Client: My target is a sterol-binding domain protein from Thermotogae: MRKKRRCDMTIREALNKMKERFDPEKLAGFEGTFAFEIRDGDPESFAISVKDGSLTIKEEEEAEDANCKIITDLDTFEAIMDGRKSAVTAFMLGKLKVKGDMNYAIRMNSIFFE

My starting nanobody is: EVQLQASGGGFVQPGGSLRLSCAASGYIGNIYMIGWFRQAPGKEREFVSAIYWENPGITYYADSVKGRFTISRDNSKNTVYLQMNSLRAEDTATYYCAPGYSDDDDDDDDEYAYWGQGTQVTVSS

The predicted pose of the binder on its target:
């Protein structure tokens, strides 16, 4: 028996990978707040704010003013952060949902995962 | 609800070309993307390409088809095309087009949208 299914990647490690992927010049002039709900994540809810060429992590309570919300599970989120699955594929298959302004999600994908 | 009809498949030799069509009808208000997937027998369905519905020119390709396939949209016909050039044997599959939705309703089940019948592409000498 076993239930030893646990994620090897924390949300903090995933966010550090996102920071490594962005080009500050691509972020110039872009501002936005992205709420995340990650089933089985730790934390399960958080937000990322992009402002003045920098990226910060915010508490869930500040996510209420987010431009869009990304909803997925931890396995999918980790696969995307690890480059094993594209965010577009996850979206088309219904494994990742976007609420709010889709243009922000498209821009985030372009900045961080292409 | 939207209905998508894929067509344009056929038999070609390696190096040949085909153009697939995906005609959309019904309600399209929630569609943010239309994409192509393919599935060969015994394999999982594989992403091929997608195009953003409302803004021109935002496209995505799987690495295996980049440079050979071109997705496009005809605004006047509610139709998305997949131009497939330099076809190879590994491109043999049934091709499906599928919508990408904005999910504003949280009570949806995890079940995939019905993608309709696909169109068969066979690349063989």
């Amino acid at each position: 028996m076993r239930k030893k299914r646990r994620c090897d990647m924390t949300i903090r490690e995933a966010l550090n990978k996102m920071k490594e992927r962005f080009d500050p010049e691509k972020l110039a002039g872009f501002e936005g707040t992205f709420a995340f709900e990650i089933r089985d994540g730790d934390p399960e809810s958080f937000a990322i704010s992009v402002k003045d060429g920098s990226l910060t992590i915010k508490e869930e309570e500040e996510a209420e003013d987010a431009n869009c919300k990304i909803i997925t599970d931890l396995d999918t989120f980790e696969a995307i952060m690890d480059g094993r699955k594209s965010a577009v594929t996850a979206f088309m298959l219904g494994k990742l949902k976007v609420k709010g302004d889709m243009n922000y999600a498209i821009r985030m994908n372009s900045i961080f995962f292409e | 609800e939207v209905q998508l009809q894929a067509s344009g498949g056929g038999f070609v030799q390696p190096g040949g070309s085909l153009r697939l069509s995906c005609a959309a009808s019904g309600y399209i208000g929630n569609i943010y993307m239309i994409g192509w997937f393919r599935q060969a027998p015994g394999k999982e369905r594989e992403f091929v390409s997608a195009i953003y519905w409302e803004n021109p020119g935002i496209t995505y390709y799987a690495d295996s088809v980049k440079g050979r396939f071109t997705i496009s949209r005809d605004n006047s016909k509610n139709t998305v095309y997949l131009q497939m050039n330099s076809l190879r044997a590994e491109d043999t599959a049934t091709y499906y087009c599928a919508p990408g939705y904005s999910d504003d309703d949280d009570d949806d089940d995890d079940e995939y949208a019905y993608w309709g019948q696909g169109t068969q592409v066979t690349v063989s000498s």

Where does it sit?

Consultant: Its CDR1, CDR2 and framework meet the target's helical residues Val88, Phe91, Met92, Leu93, Met102 and Ile106, while an acidic CDR3 reaches target Lys97 and Lys99. Numbering is sequential along each chain, not an antibody scheme. All structures and binding effects here are computed, not measured.

Client: Binder Asn55 has no steady contact, and Tyr112 rests on target Leu93. How does N55L/Y112K compare with the starting baseline?

Consultant: Predicted binding is comparable. Leu55 grazes target Asn103 and Ile106, and Lys112 loses the Leu93 contact, which seems dispensable.

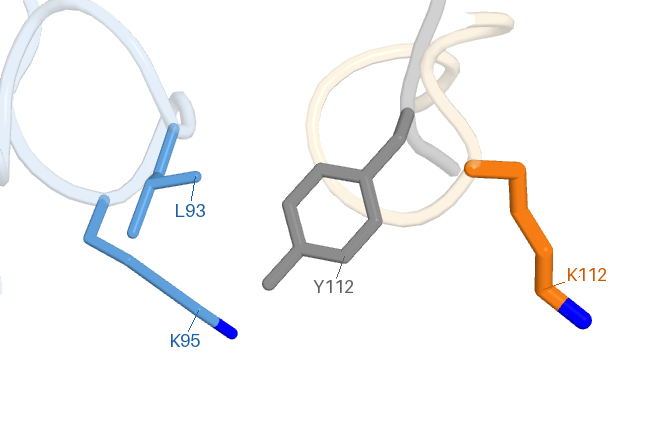
Y112K near target Leu93 and Lys95, with the old side chain gray, the new one orange and target residues blue. Dashes in these pictures mark polar contacts in a single prediction; some don't hold up in repeat predictions, and the text doesn't count them.

Client: Binder Met33 packs against target Val88, Phe91 and Met92, and Asp108 brushes Lys97. Does binding fall with M33A/D108Q?

Consultant: Yes, it is predicted to fall, and no reliable pose emerges. Shortening methionine probably empties a hydrophobic contact, though either edit could be responsible.

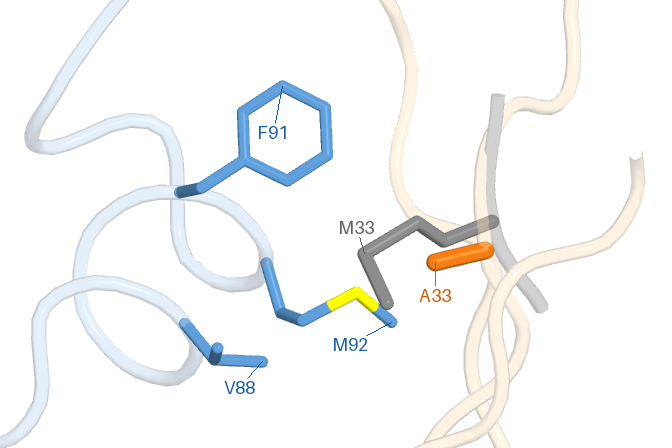
M33A with target Val88, Phe91 and Met92.

Client: Binder Tyr32 lies against target Met102, and Ser102 grazes target Val98. Would you expect Y32L/S102D to help?

Consultant: No, it should hinder engagement. The pose is too uncertain to read. Losing the ring or adding a charge might each explain it.

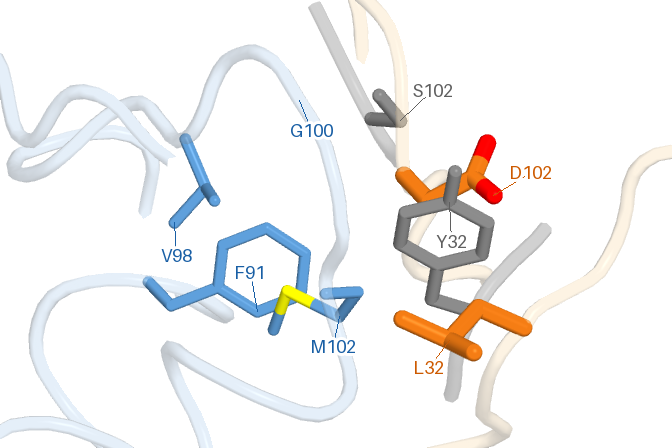
Y32L/S102D with target Phe91, Val98, Gly100 and Met102.

Client: Binder Tyr52 touches target Ile106. Does Y52F make it less effective?

Consultant: No, it is modelled as equally effective. Phe52 reaches target Met102 as well as Ile106, and binder Asp104 meets target Lys99. The hydroxyl appears unnecessary.

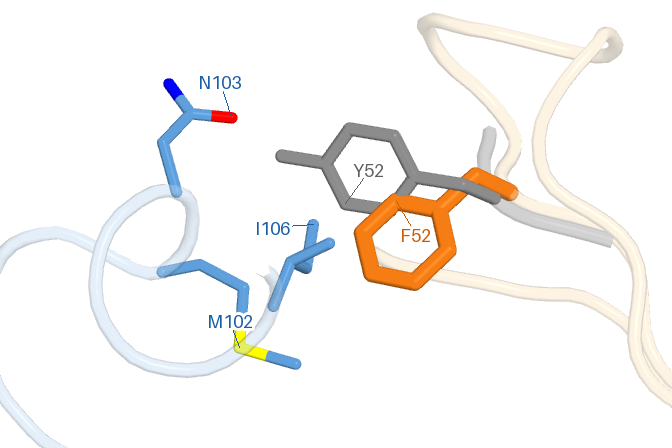
Y52F with target Met102, Asn103 and Ile106.

Client: I can only afford variants that improve binding. Does D108L, replacing the aspartate that skims target Lys97, qualify?

Consultant: It does: predicted binding rises, making this the baseline. Leu108 packs against target Ile71, Thr72, Asp73 and Lys95. Binder Asp103, Asp105 and Asp106 gain backbone hydrogen bonds with target Lys99, Lys97 and Arg39, respectively. Leucine plausibly anchors the loop by covering nonpolar atoms that suit a carboxylate poorly.

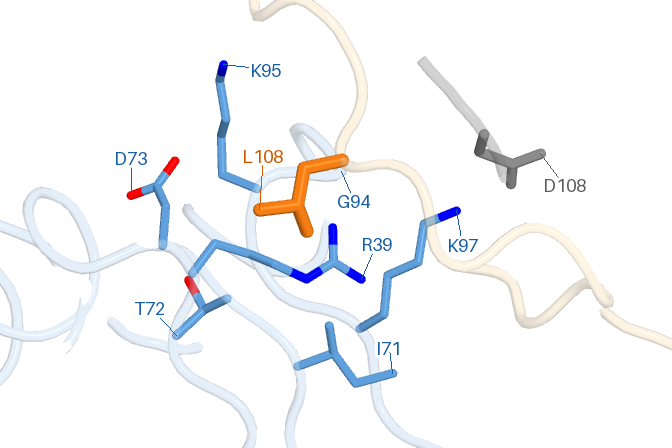
D108L with target Ile71, Thr72, Asp73 and Lys95, the old binder laid onto the new pose.

Client: Binder Asp105 has that bond to target Lys97, and Asp110 brushes Lys95. How does D105T/D110Q compare?

Consultant: Computed binding is similar, so the baseline stays. Thr105 still hydrogen-bonds to Lys97, perhaps standing in for aspartate, and Gln110 has no steady partner. The binder's Asp103 bond and Leu108's contact with Lys95 disappear, and Asp106 nears the like-charged target Glu37.

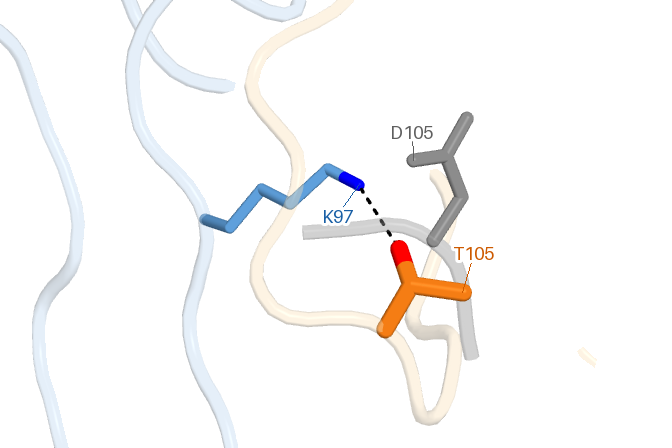
D105T with target Lys97.

Client: With binder Leu108 on the target's Ile71 patch and Asp110 just reaching Lys95, does L108Y/D110E lower binding?

Consultant: Yes, in the prediction. Tyr108 lies on target Lys97 instead, and Glu110 makes no lasting contact. Binder Tyr52 gains target Met102, but the backbone bonds to Lys99 and Arg39 go. The ring may fit leucine's place badly, although the edits are not separated.

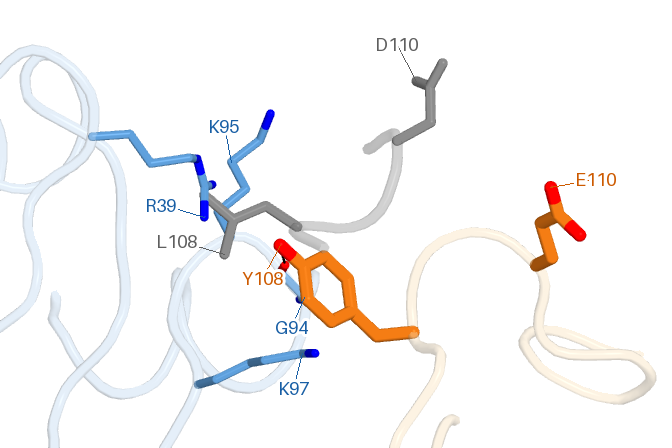
L108Y/D110E with target Arg39, Gly94, Lys95 and Lys97, the old binder laid onto the new pose.

Client: Binder Tyr101 grazes target Phe91, and Leu108 covers that same Ile71 patch. Should Y101M/L108T help?

Consultant: No, it is expected to hinder. Met101 still grazes Phe91, but Thr108 loses the patch, and the backbone bonds that came with leucine vanish. Threonine is probably too short and polar to hold the loop, though Y101M may contribute.

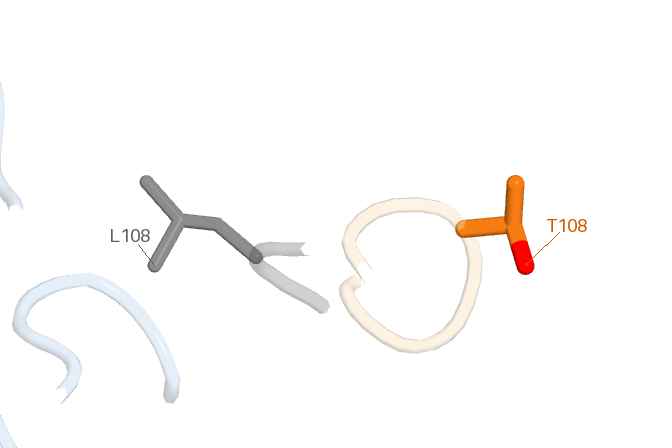
L108T with the old binder laid onto the new pose and no target residue close enough to draw.

Client: Binder Tyr52 still rests on target Ile106. Is Y52F less effective on this baseline?

Consultant: No, predicted binding is again level. Phe52 adds target Met102, apparently without benefit.

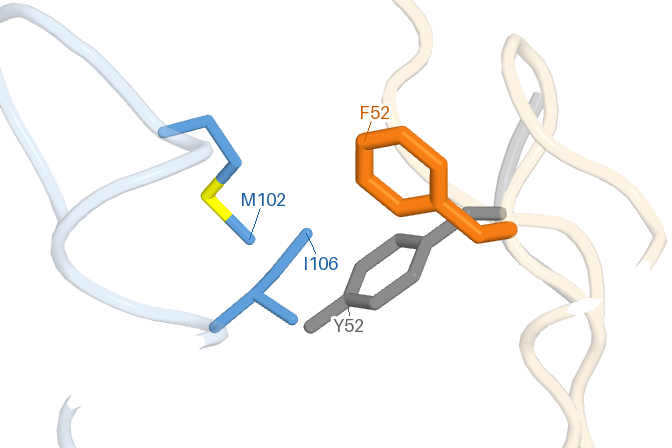
Y52F with target Met102 and Ile106.

Client: Does Y52V/Y101R earn a place in my budget? It replaces the binder tyrosines touching target Ile106 and skimming Phe91.

Consultant: It does: modelled binding improves, and both edits join the baseline. Val52 keeps Ile106, suggesting that no ring is needed, and Arg101 only brushes Phe91. Binder Glu111 gains packing and a backbone-to-backbone hydrogen bond with target Leu93, while Asp105 loses its backbone bond to Lys97. The loop may settle differently, but neither edit can be credited alone.

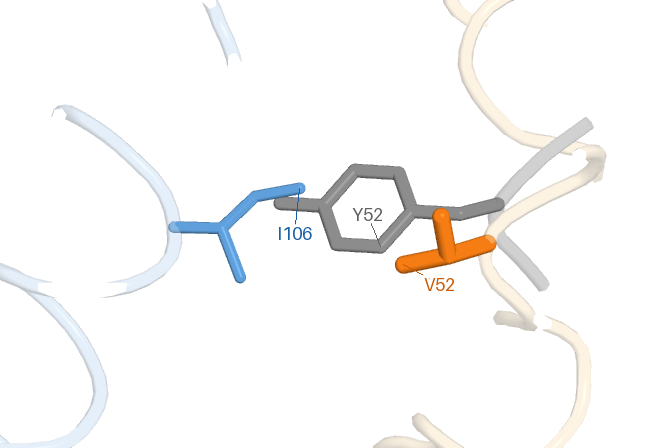
Y52V with target Ile106.

Client: Binder Tyr32 now contacts target Phe91 and Met102, and Glu111 holds Leu93. How does Y32F/E111G compare?

Consultant: It is predicted to bind better and becomes the baseline. Phe32 adds target Ile106, while Gly111 barely reaches Leu93 and Lys95. Binder Asp105 regains its Lys97 bond, Asp109 packs against target Gly94, and Met33 leaves Val88. A ring without a hydroxyl may suit this greasy surface, or glycine may let the loop relax.

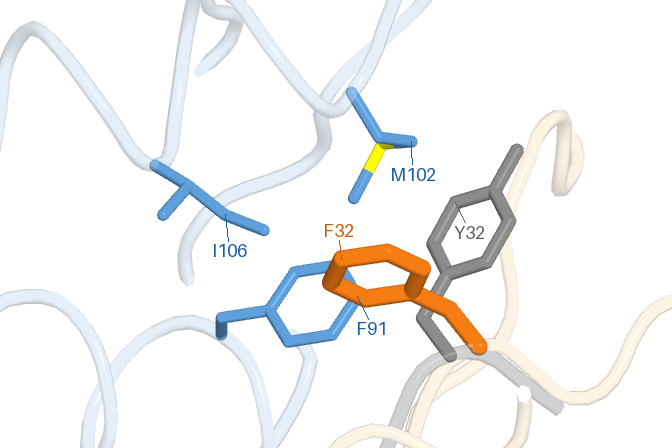
Y32F with target Phe91, Met102 and Ile106.

Client: Binder Ala113 has no steady contact. Does binding drop with A113R?

Consultant: No, it stays level in the model. Arg113 packs against target Leu93 but approaches Lys97, so repulsion may offset the packing.

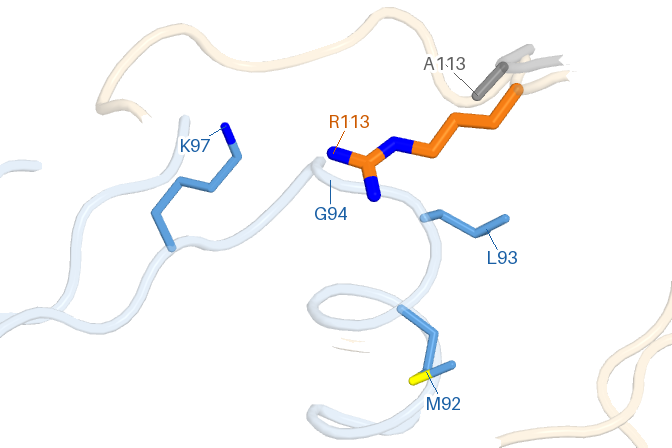
A113R with target Met92, Leu93, Gly94 and Lys97.

Client: Binder Ile28 also lacks a partner. Would I28T help?

Consultant: Predicted engagement seems unaffected. Thr28 makes no steady contact either, which likely explains it.

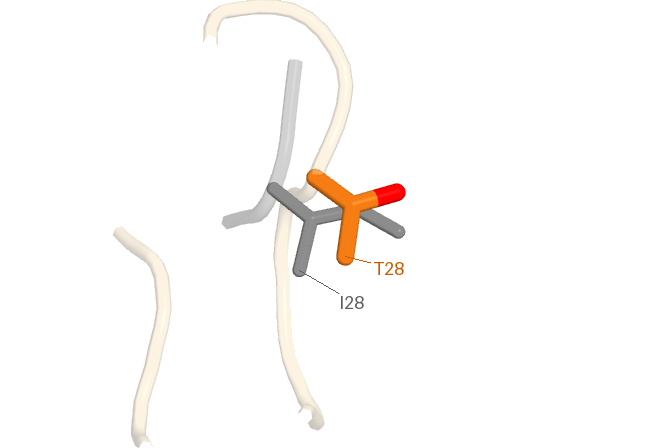
I28T, with no target residue close enough to draw.

Client: Binder Ser102 now grazes target Met102, and Ala113 remains free. Is S102K/A113R less effective?

Consultant: No, it is computed to be about as effective. Lys102 finds no partner. Arg113 packs on target Leu93 and hydrogen-bonds to its backbone, but nearby Lys97 may again cancel the benefit.

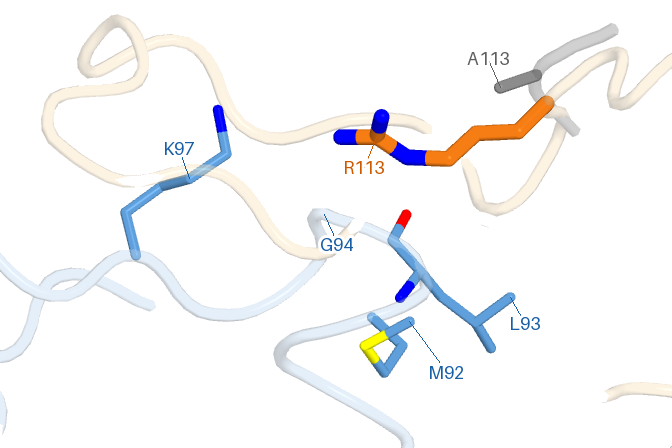
A113R with target Met92, Leu93, Gly94 and Lys97.

Client: Binder Asp109 packs on target Gly94, their backbones hydrogen-bonded, and Asp110 brushes Lys95. Is D109Y/D110L worth paying for?

Consultant: No, predicted binding declines. Neither new residue holds a contact. Binder Asp104 loses its salt bridge to target Lys97 and backbone bond to Lys99, and Asp105 loses its backbone bond to Lys97. Trading two acids for bulky side chains probably unsettles the loop on this basic surface.

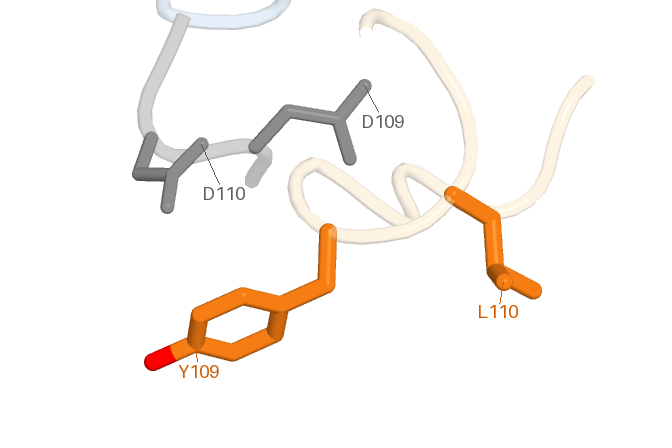
D109Y/D110L with the old binder laid onto the new pose and no target residue close enough to draw.

Client: Binder Gly100 skims target Phe91 and Met92, and Asp105 has a salt bridge and backbone bond with Lys97. How does G100T/D105A compare?

Consultant: It is expected to bind worse. Thr100 packs on Phe91 and Met92, and binder Phe47 shifts from Val88 to Met92. Ala105 only brushes Lys97 and Lys99, and Asp104 loses its bonds to both. Lost polar contacts may outweigh the added packing, or threonine may displace the loop.

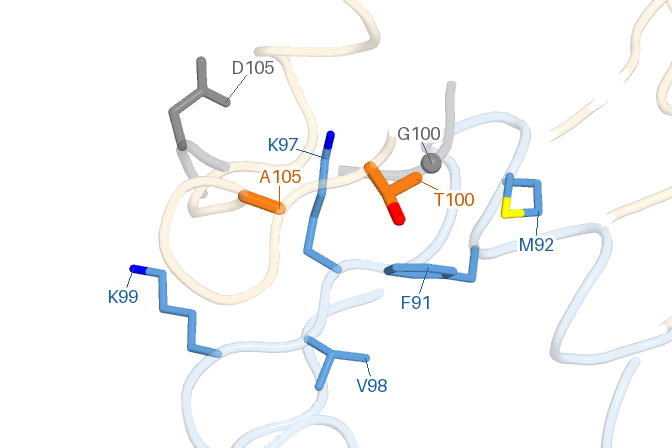
G100T/D105A with target Phe91, Met92, Lys97, Val98 and Lys99.

Client: Which design is best overall?

Consultant: The one carrying Y32F/Y52V/Y101R/D108L/E111G. It is predicted to bind far better than the start, with moderate confidence in the interface.

Its sequence is: EVQLQASGGGFVQPGGSLRLSCAASGYIGNIFMIGWFRQAPGKEREFVSAIVWENPGITYYADSVKGRFTISRDNSKNTVYLQMNSLRAEDTATYYCAPGRSDDDDDLDDGYAYWGQGTQVTVSS

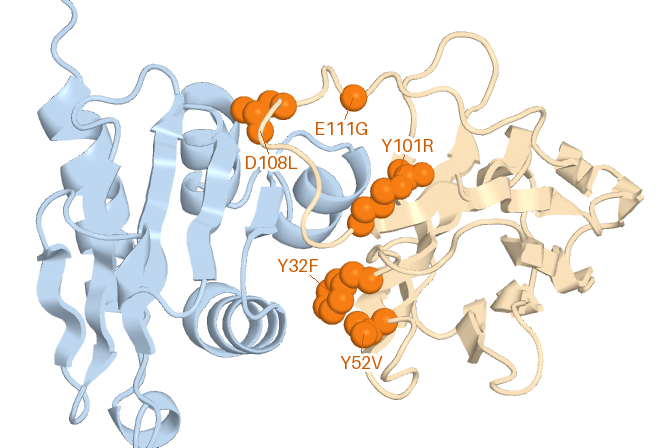
The whole final complex, target pale blue and binder pale orange, with side chains that differ from the start as orange spheres.

Client: So what does this target want?

Consultant: The predictions favor hydrophobic cover for its helices: binder Phe32 and Met33 around Phe91, Phe37 and Trp115 on Leu93, Phe47 and Tyr60 on Val88, and Ile58 on Ile106. Binder position 52 accepts a ring or valine.

Along the target's strands, they favor an acidic, hydrogen-bonding loop. Binder Asp104 through Asp107 engage target Lys97, Lys99 and Arg39, and Asp109 pairs with Gly94, though threonine is tolerated at 105. Within that loop, Leu108 against target Ile71, Thr72 and Asp73 is the one edit predicted to help on its own.

They argue against tyrosine or threonine at binder position 108, shrinking Met33, losing the ring at 32, and nonpolar replacements at 105, 109 and 110, although each warning rests on paired edits.